# Tuning a minibinder against Borreliaceae adenylate cyclase

Target, adenylate cyclase from Borreliaceae: MFEIELKAFIPKNKLKKILKLANQKFKFIKEEIKNDTYYSNTEKIIRIRKFNTSEEIVTFKIQSLENDIEINREIEFKVDQINNFIFFLEEMNFKILYKKIKKSLIYQKGNLNIEINDIENLGFYLEIEKIIYDKNELSLAKTEIYETIKEFKLQNNIEKKSYFELILANQFKG

Starting binder, a helical minibinder of 78 residues: GMTFAELKDELFKLVQQVEILIVYAKNHSKETREFIMNVYLKYYDIYDNKVDDLSVEELEKAVEELREKKKKIEKLIQ

Modelled complex:
């Protein structure tokens, strides 16, 4: 299973038009607030994501980047005793790396997941994701994602940097 | 040995690891923080702009150099 995703920056003056387009053309699924804490031992990164529903999901990602598109293998699981899991991470020499708060409006276009995200202290981003099960599907998935970004007229706003890189750059501007 | 594709992926992972070390070095001296930043910027530039013009041997050398610099950084910030 591979997660294929791409993001584009949404200028504030385009946000209303982007929302109108999404509401007119795609199926609205839900609104979510995601509170993310990232832990690292330098070599690996583990995310604990807490939803507004109080559900907590642990995610381990193996990431690569191909021509602006992020390709991830993800292992996800729920943890019943989050404080015990955090203690385990600390004993395995994981430390907090960074935190991110994401407020998402989630839409569906066929098999594409479309998110309009307000990333606290960074701004608004369009994120488009497709899950594929065979790397032979990659070329078609890339095309579908890119064409959807073009429907939003954001093809010149594609952001190659990860949110971690953007947060880090913001801290150095300080 | 490693293929070109495997070496390119390794370079990417090492660059990401040095980026993480920038965060963990935030309370260290300006000299240490600048050293880590310069290593990051150099090898990120190699990965993002130059890697496809390198031979397998040149890429292997860059990966090994970055591994050694990462070890030095880790000792500096423990």
């Amino acid at each position: 299973m591979f997660e294929i995703e791409l993001k584009a920056f949404i200028p504030k003056n385009k946000l209303k038009k982007i929302l109108k387009l999404a509401n007119q053309k795609f199926k609205f699924i839900k609104e979510e607030i995601k509170n993310d804490t990232y832990y690292s031992n330098t070599e690996k990164i583990i995310r604990i994501r807490k939803f507004n529903t109080s559900e907590e999901i642990v995610t381990f990602k193996i990431q690569s980047l191909e021509n602006d598109i992020e390709i991830n293998r993800e292992i996800e699981f729920k943890v019943d005793q989050i404080n015990n899991f955090i203690f385990f991470l600390e004993e395995m020499n994981f430390k907090i790396l960074y935190k991110k708060i994401k407020k998402s409006l989630i839409y569906q276009k066929g098999n594409l997941n479309i998110e309009i995200n307000d990333i606290e202290n960074l701004g608004f981003y369009l994120e488009i994701e497709k899950i594929i099960y065979d790397k032979n599907e990659l070329s078609l998935a890339k095309t579908e994602i890119y064409e959807t970004i073009k429907e939003f007229k954001l093809q010149n706003n594609i952001e190659k940097k990860s949110y971690f890189e953007l947060i880090l750059a913001n801290q150095f501007k300080g | 040995g490693m293929t070109f594709a495997e070496l390119k992926d390794e370079l990417f992972k090492l660059v990401q690891q040095v980026e993480i070390l920038i965060v963990y070095a935030k309370n260290h001296s300006k000299e240490t923080r600048e050293f880590i930043m310069n290593v990051y910027l150099k090898y990120y530039d190699i990965y993002d702009n130059k890697v496809d013009d390198l031979s397998v041997e040149e890429l292997e050398k860059a990966v090994e150099e970055l591994r050694e610099k990462k070890k030095k950084i880790e000792k500096l910030i423990q």

The site on the target has three parts. Strand residues Ser40, Ile45, Lys95 and Leu97 form a partly hydrophobic patch with loop residues Thr42 and Glu43. A helix presents nonpolar Phe164, Leu168 and Phe172 alongside acidic Glu165. A more polar stretch of strand and loop carries Gln63, Ser64, Leu65, Asp68 and Glu70.

The binder meets this surface mainly through its first helix, with smaller contributions from the second and third. Each mutant below is made from, and compared with, the best design so far, called the reference. All structures and effects on binding described here come from computational prediction, and none has been measured in a laboratory.

## 1. Y24R

Mutant Y24R is classified as strongly affinity-reducing in the prediction. In the reference, Tyr24 on the binder's first helix lies against target Lys95 and Leu97 and hydrogen-bonds to the backbone of Ser40 and Lys95. With arginine there, the binder cannot be placed reliably, so no new contacts can be read.

Arginine replaces a flat ring with a flexible, charged chain, probably a poor match for the target's nonpolar Leu97 and positive Lys95. The starting design remains the reference.

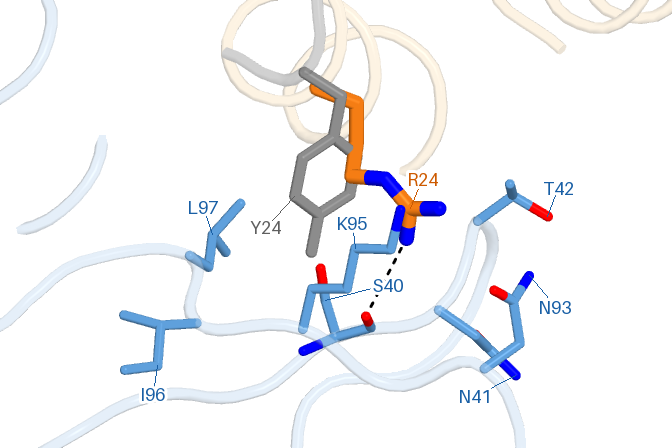
Y24R near target Ser40, Lys95 and Leu97, with the old side chain in gray, the new one in orange and target residues in blue. Dashes in these pictures mark polar contacts in a single prediction; a bond that most other predictions lack is treated as absent in the text.

## 2. Q17I/I20L

Q17I/I20L is expected to weaken binding severely. Both positions are on the binder's first helix, where Gln17 rests against target Thr42 and Glu43, and Ile20 fits among target Thr42, Ile45 and Leu97. The mutant yields no trustworthy model of the complex.

Leucine is as large as isoleucine but branches differently, which may spoil a close fit, while Q17I puts a nonpolar group beside a polar loop. Either could be responsible, and neither is kept.

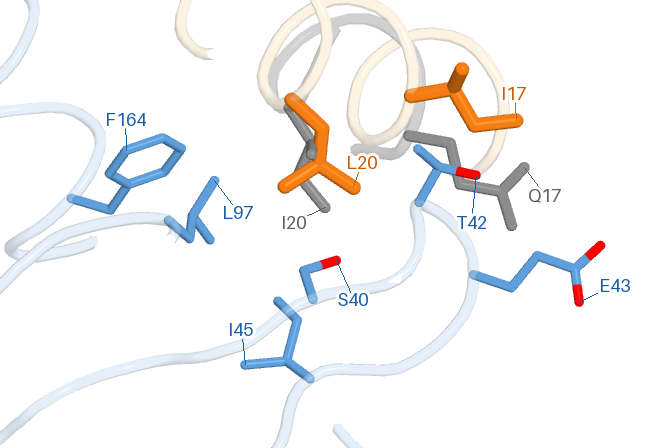
Q17I and I20L with target Thr42, Glu43, Ile45 and Leu97.

## 3. I20S/M37W

The I20S/M37W variant is one to drop, as it is predicted to bind far worse. Serine removes most of the hydrocarbon that binder Ile20 offers to target Ile45 and Leu97. On the binder's second helix, a bulky tryptophan replaces the flexible Met37 that touches target Phe172.

The modelled arrangement is too uncertain to show whether lost packing, crowding or both are to blame. The reference is unchanged.

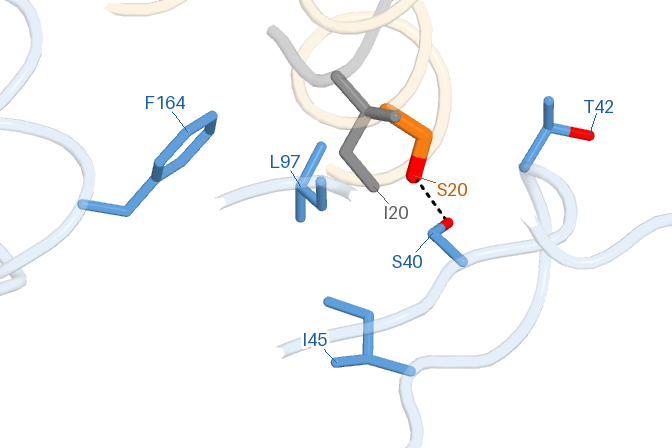
I20S with target Ser40, Thr42, Ile45, Leu97 and Phe164.

## 4. Y24F

In predicted binding, Y24F makes the binder superior to the reference. Removing the hydroxyl costs the hydrogen bonds to the target backbone, but the ring stays against target Lys95 and Leu97 and now also nestles against Ser40.

Together with Y24R, this suggests that the ring is the useful part of tyrosine here. A hydroxyl must shed water to enter an interface, and its hydrogen bonds do not always repay that cost. Y24F becomes the reference.

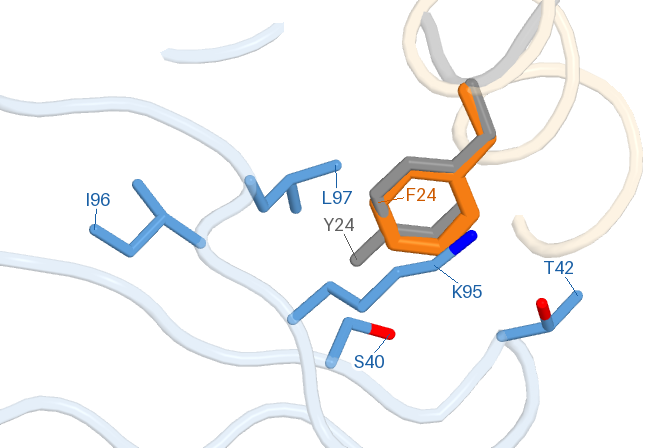
Y24F beside target Ser40, Lys95 and Leu97.

## 5. D9F

When D9F is introduced, the complex is computed to be tighter. Asp9, early in the binder's first helix, contacts target Ser64 and Leu65 and hydrogen-bonds to the Leu65 backbone. Phe9 gives up that bond but spreads across target Gln63, Ser64, Leu65 and Glu70.

The broader contact, with no negative charge facing this acidic stretch, plausibly explains the gain. Nearby, target Asp68 loses both a salt bridge to binder Lys8 and a like-charge approach by binder Asp52, changes that may partly offset each other. D9F is carried forward.

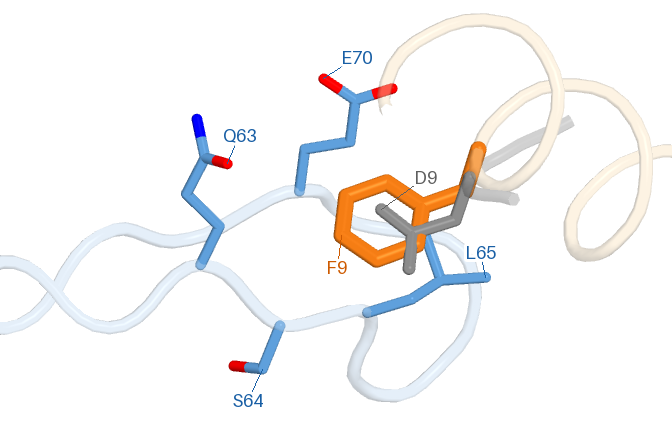
D9F with target Gln63, Ser64, Leu65 and Glu70.

## 6. F24K

Mutant F24K is classed as sharply reducing predicted affinity. The binder loses the ring that covers target Ser40, Lys95 and Leu97, and no dependable binding geometry emerges.

Lysine thus behaves as arginine does, supporting the inference that a long, positive side chain cannot stand in for an aromatic face on this patch. The reference keeps Phe24.

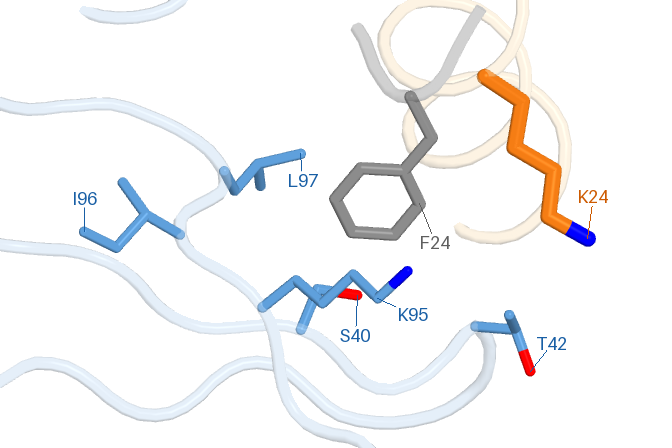
F24K beside target Ser40, Lys95 and Leu97.

## 7. V23P/Y44F

V23P/Y44F is expected to weaken binding greatly. Val23 on the binder's first helix bridges target Leu97 and Phe164, while Tyr44 on the second only grazes target Lys161 and Glu165. How the mutant would sit on the target is unresolved.

Proline is the likelier culprit, since it lacks the backbone hydrogen that a helix needs and could distort the main binding face. The pair does not isolate it, however, and both mutations are discarded.

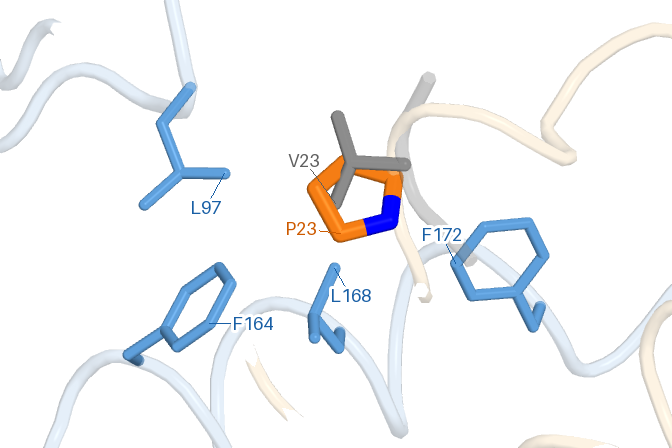
V23P with target Leu97, Phe164, Leu168 and Phe172.

## 8. F12K/Y44K

The F12K/Y44K variant is a keeper, predicted to bind the target better. Both aromatic residues make only glancing contact in the reference: binder Phe12 with target Gln63 and Glu70, and binder Tyr44 with target Lys161 and Glu165. Now Lys12 on the first helix lies along target Glu70 and forms a salt bridge with it, while binder Lys44 pairs with target Glu165.

Complementary charges appear to serve better here than loosely engaged rings, though the share of each lysine is unknown. Both enter the reference.

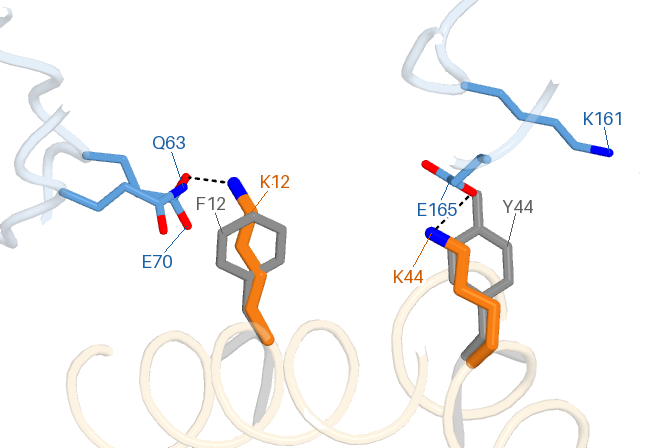
F12K and Y44K with target Gln63, Glu70, Lys161 and Glu165.

## 9. E64N

In modelled binding, E64N leaves the binder about on par with the reference. Position 64 is on the binder's third helix, and neither glutamate nor asparagine makes a lasting contact with the target from there. That probably explains why removing the charge matters so little. The mutation is not retained.

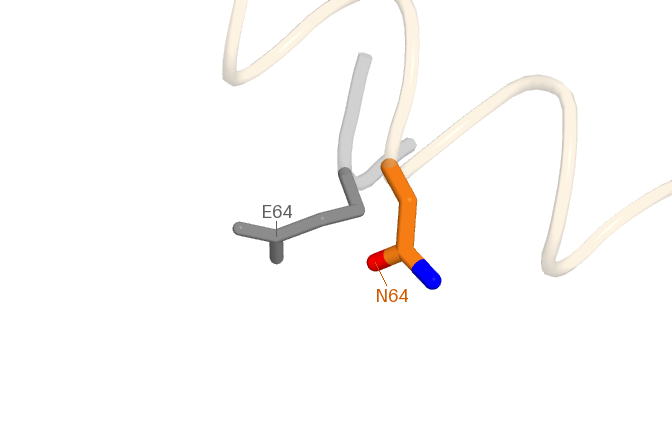
E64N on the binder, with no target residue close enough to be drawn.

## 10. I20N

With I20N in place, the predicted complex is weaker. Binder Asn20 hydrogen-bonds to target Ser40 and the backbone of Thr42 and still touches Leu97, but the packing that isoleucine makes with target Thr42 and Ile45 is gone.

This single mutation isolates position 20, and it suggests that new hydrogen bonds do not compensate for a well-fitted nonpolar side chain. The reference keeps Ile20.

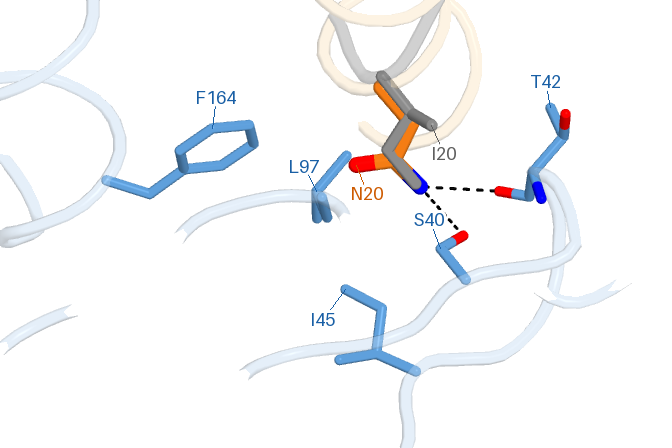
I20N among target Ser40, Thr42, Ile45 and Leu97.

## 11. A5H/F9T

Mutant A5H/F9T is computed to be affinity-reducing. Near the start of the binder's first helix, His5 touches target Asp68 just as alanine does. Binder Thr9 only brushes target Leu65 and Glu70, whereas phenylalanine covers these as well as Gln63 and Ser64.

The shrunken contact at position 9 is the more evident explanation, although a cost from histidine cannot be excluded. Neither mutation is adopted.

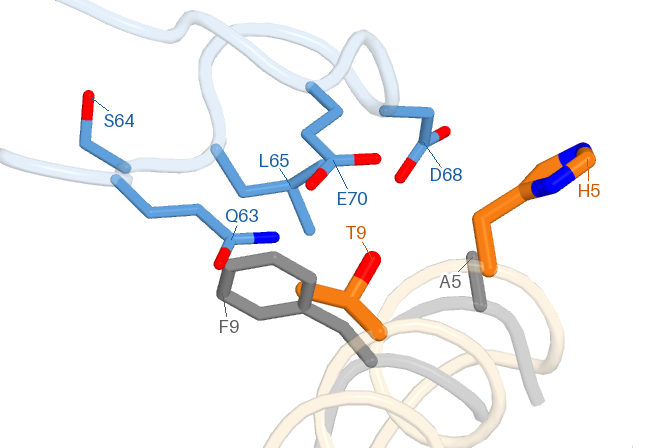
A5H and F9T with target Gln63, Ser64, Leu65, Asp68 and Glu70.

## 12. A5L/Q17Y

A5L/Q17Y is expected to weaken binding. The larger side chains keep the same partners, with binder Leu5 against target Asp68 and binder Tyr17 against target Thr42 and Glu43, so the local contacts do not explain the result.

Elsewhere, binder Ile22 loses contact with target Leu168, and binder Asp48 comes close to the like-charged target Glu165. The added bulk may shift how the binder sits. The reference stands.

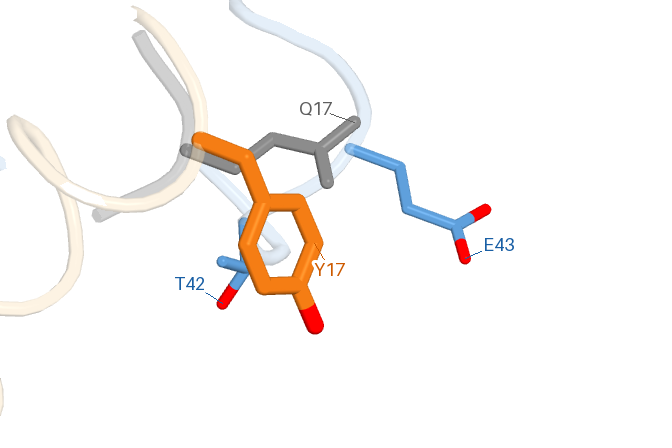
Q17Y beside target Thr42 and Glu43.

## 13. Q17K/F24L

The Q17K/F24L variant is dropped, with worse predicted binding. Binder Lys17 gains a salt bridge to target Glu43 but loses glutamine's contact with Thr42, and binder Glu74 now lies near that same negative Glu43. Binder Leu24 reaches only target Lys95, giving up Ser40 and Leu97.

Reduced coverage at position 24 would fit the apparent preference for a ring, though the mutations are not separated. Whatever the new salt bridge contributes, it does not rescue the pair.

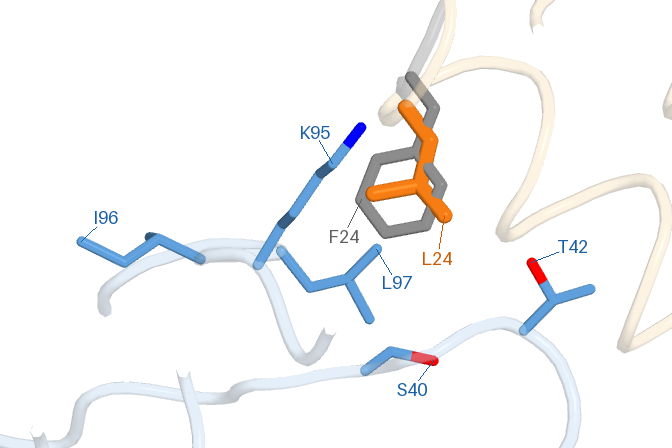
F24L beside target Ser40, Lys95 and Leu97.

## 14. E19G/M37K

In predicted binding, E19G/M37K lifts the binder above the reference. Glu19 on the binder's first helix leans on target Phe164 and Leu168 but brings its negative charge close to Glu165. Glycine removes that charge and most of the contact. Binder Lys37 lies against target Phe172 as methionine does, presumably through its hydrocarbon stem.

Binder Ile20 now also reaches target Phe164, and binder Tyr40 meets target Leu168 and Phe172. Binder Lys12 loses its packing with target Glu70 but keeps the salt bridge. Less repulsion and closer seating against the target helix may outweigh glycine's usual cost to helix stability. Neither mutation can be credited alone, and both are carried forward.

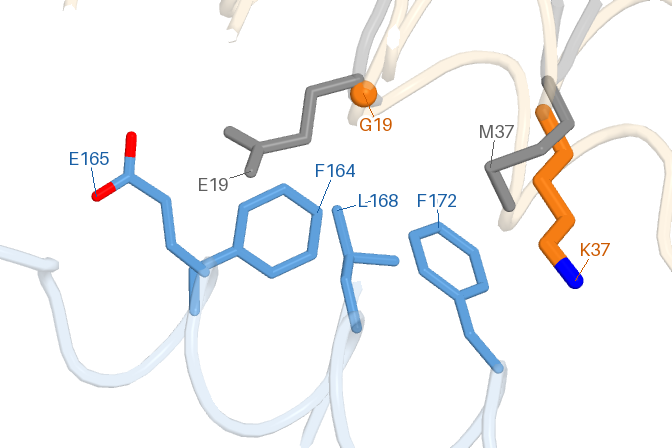
E19G and M37K with target Phe164, Glu165, Leu168 and Phe172.

## 15. F9M

When F9M is introduced, the computed strength of the complex is about the same. Binder Met9 covers target Gln63, Ser64, Leu65 and Glu70, just as phenylalanine does.

Considered alongside aspartate and threonine, this suggests that position 9 benefits from a large nonpolar side chain, which need not be aromatic. The reference keeps Phe9.

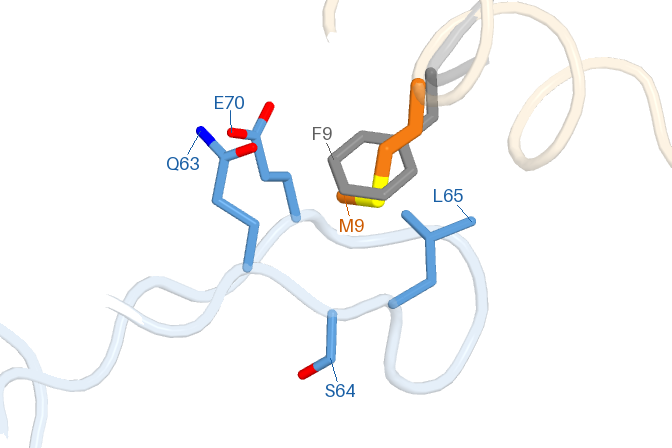
F9M with target Gln63, Ser64, Leu65 and Glu70.

## The final design and what the target wants

The best design carries D9F/F12K/E19G/Y24F/M37K/Y44K. It is predicted to bind far better than the start, and its interface is modelled with confidence.

Final sequence: GMTFAELKFELKKLVQQVGILIVFAKNHSKETREFIKNVYLKYKDIYDNKVDDLSVEELEKAVEELREKKKKIEKLIQ

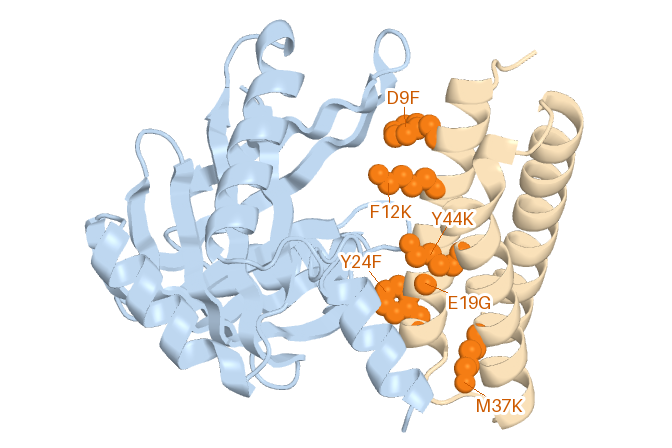
The whole final complex, with the target in pale blue, the binder in pale orange and side chains that differ from the start as orange spheres.

The predictions favor a nonpolar face on the binder's first helix. At its center are isoleucine at 20, fitted against target Ile45, Leu97 and Phe164, and phenylalanine at 24, covering target Ser40, Lys95 and Leu97. Position 9 extends the interface toward target Leu65 with a large hydrophobic side chain, either phenylalanine or methionine. Binder Ile22, Val23, Lys37, Tyr40 and Leu41 cover the nonpolar side of the target helix.

Around this core, the favored designs place lysines at 12 and 44 opposite target Glu70 and Glu165, have a small uncharged residue at 19 and retain glutamine at 17, although each of these preferences rests on paired mutations. The predictions argue against positive charge at 24, polar replacements at 20, short polar side chains at 9 and, probably, proline within the first helix. Above all, they discourage giving up nonpolar packing in the core for an extra hydrogen bond.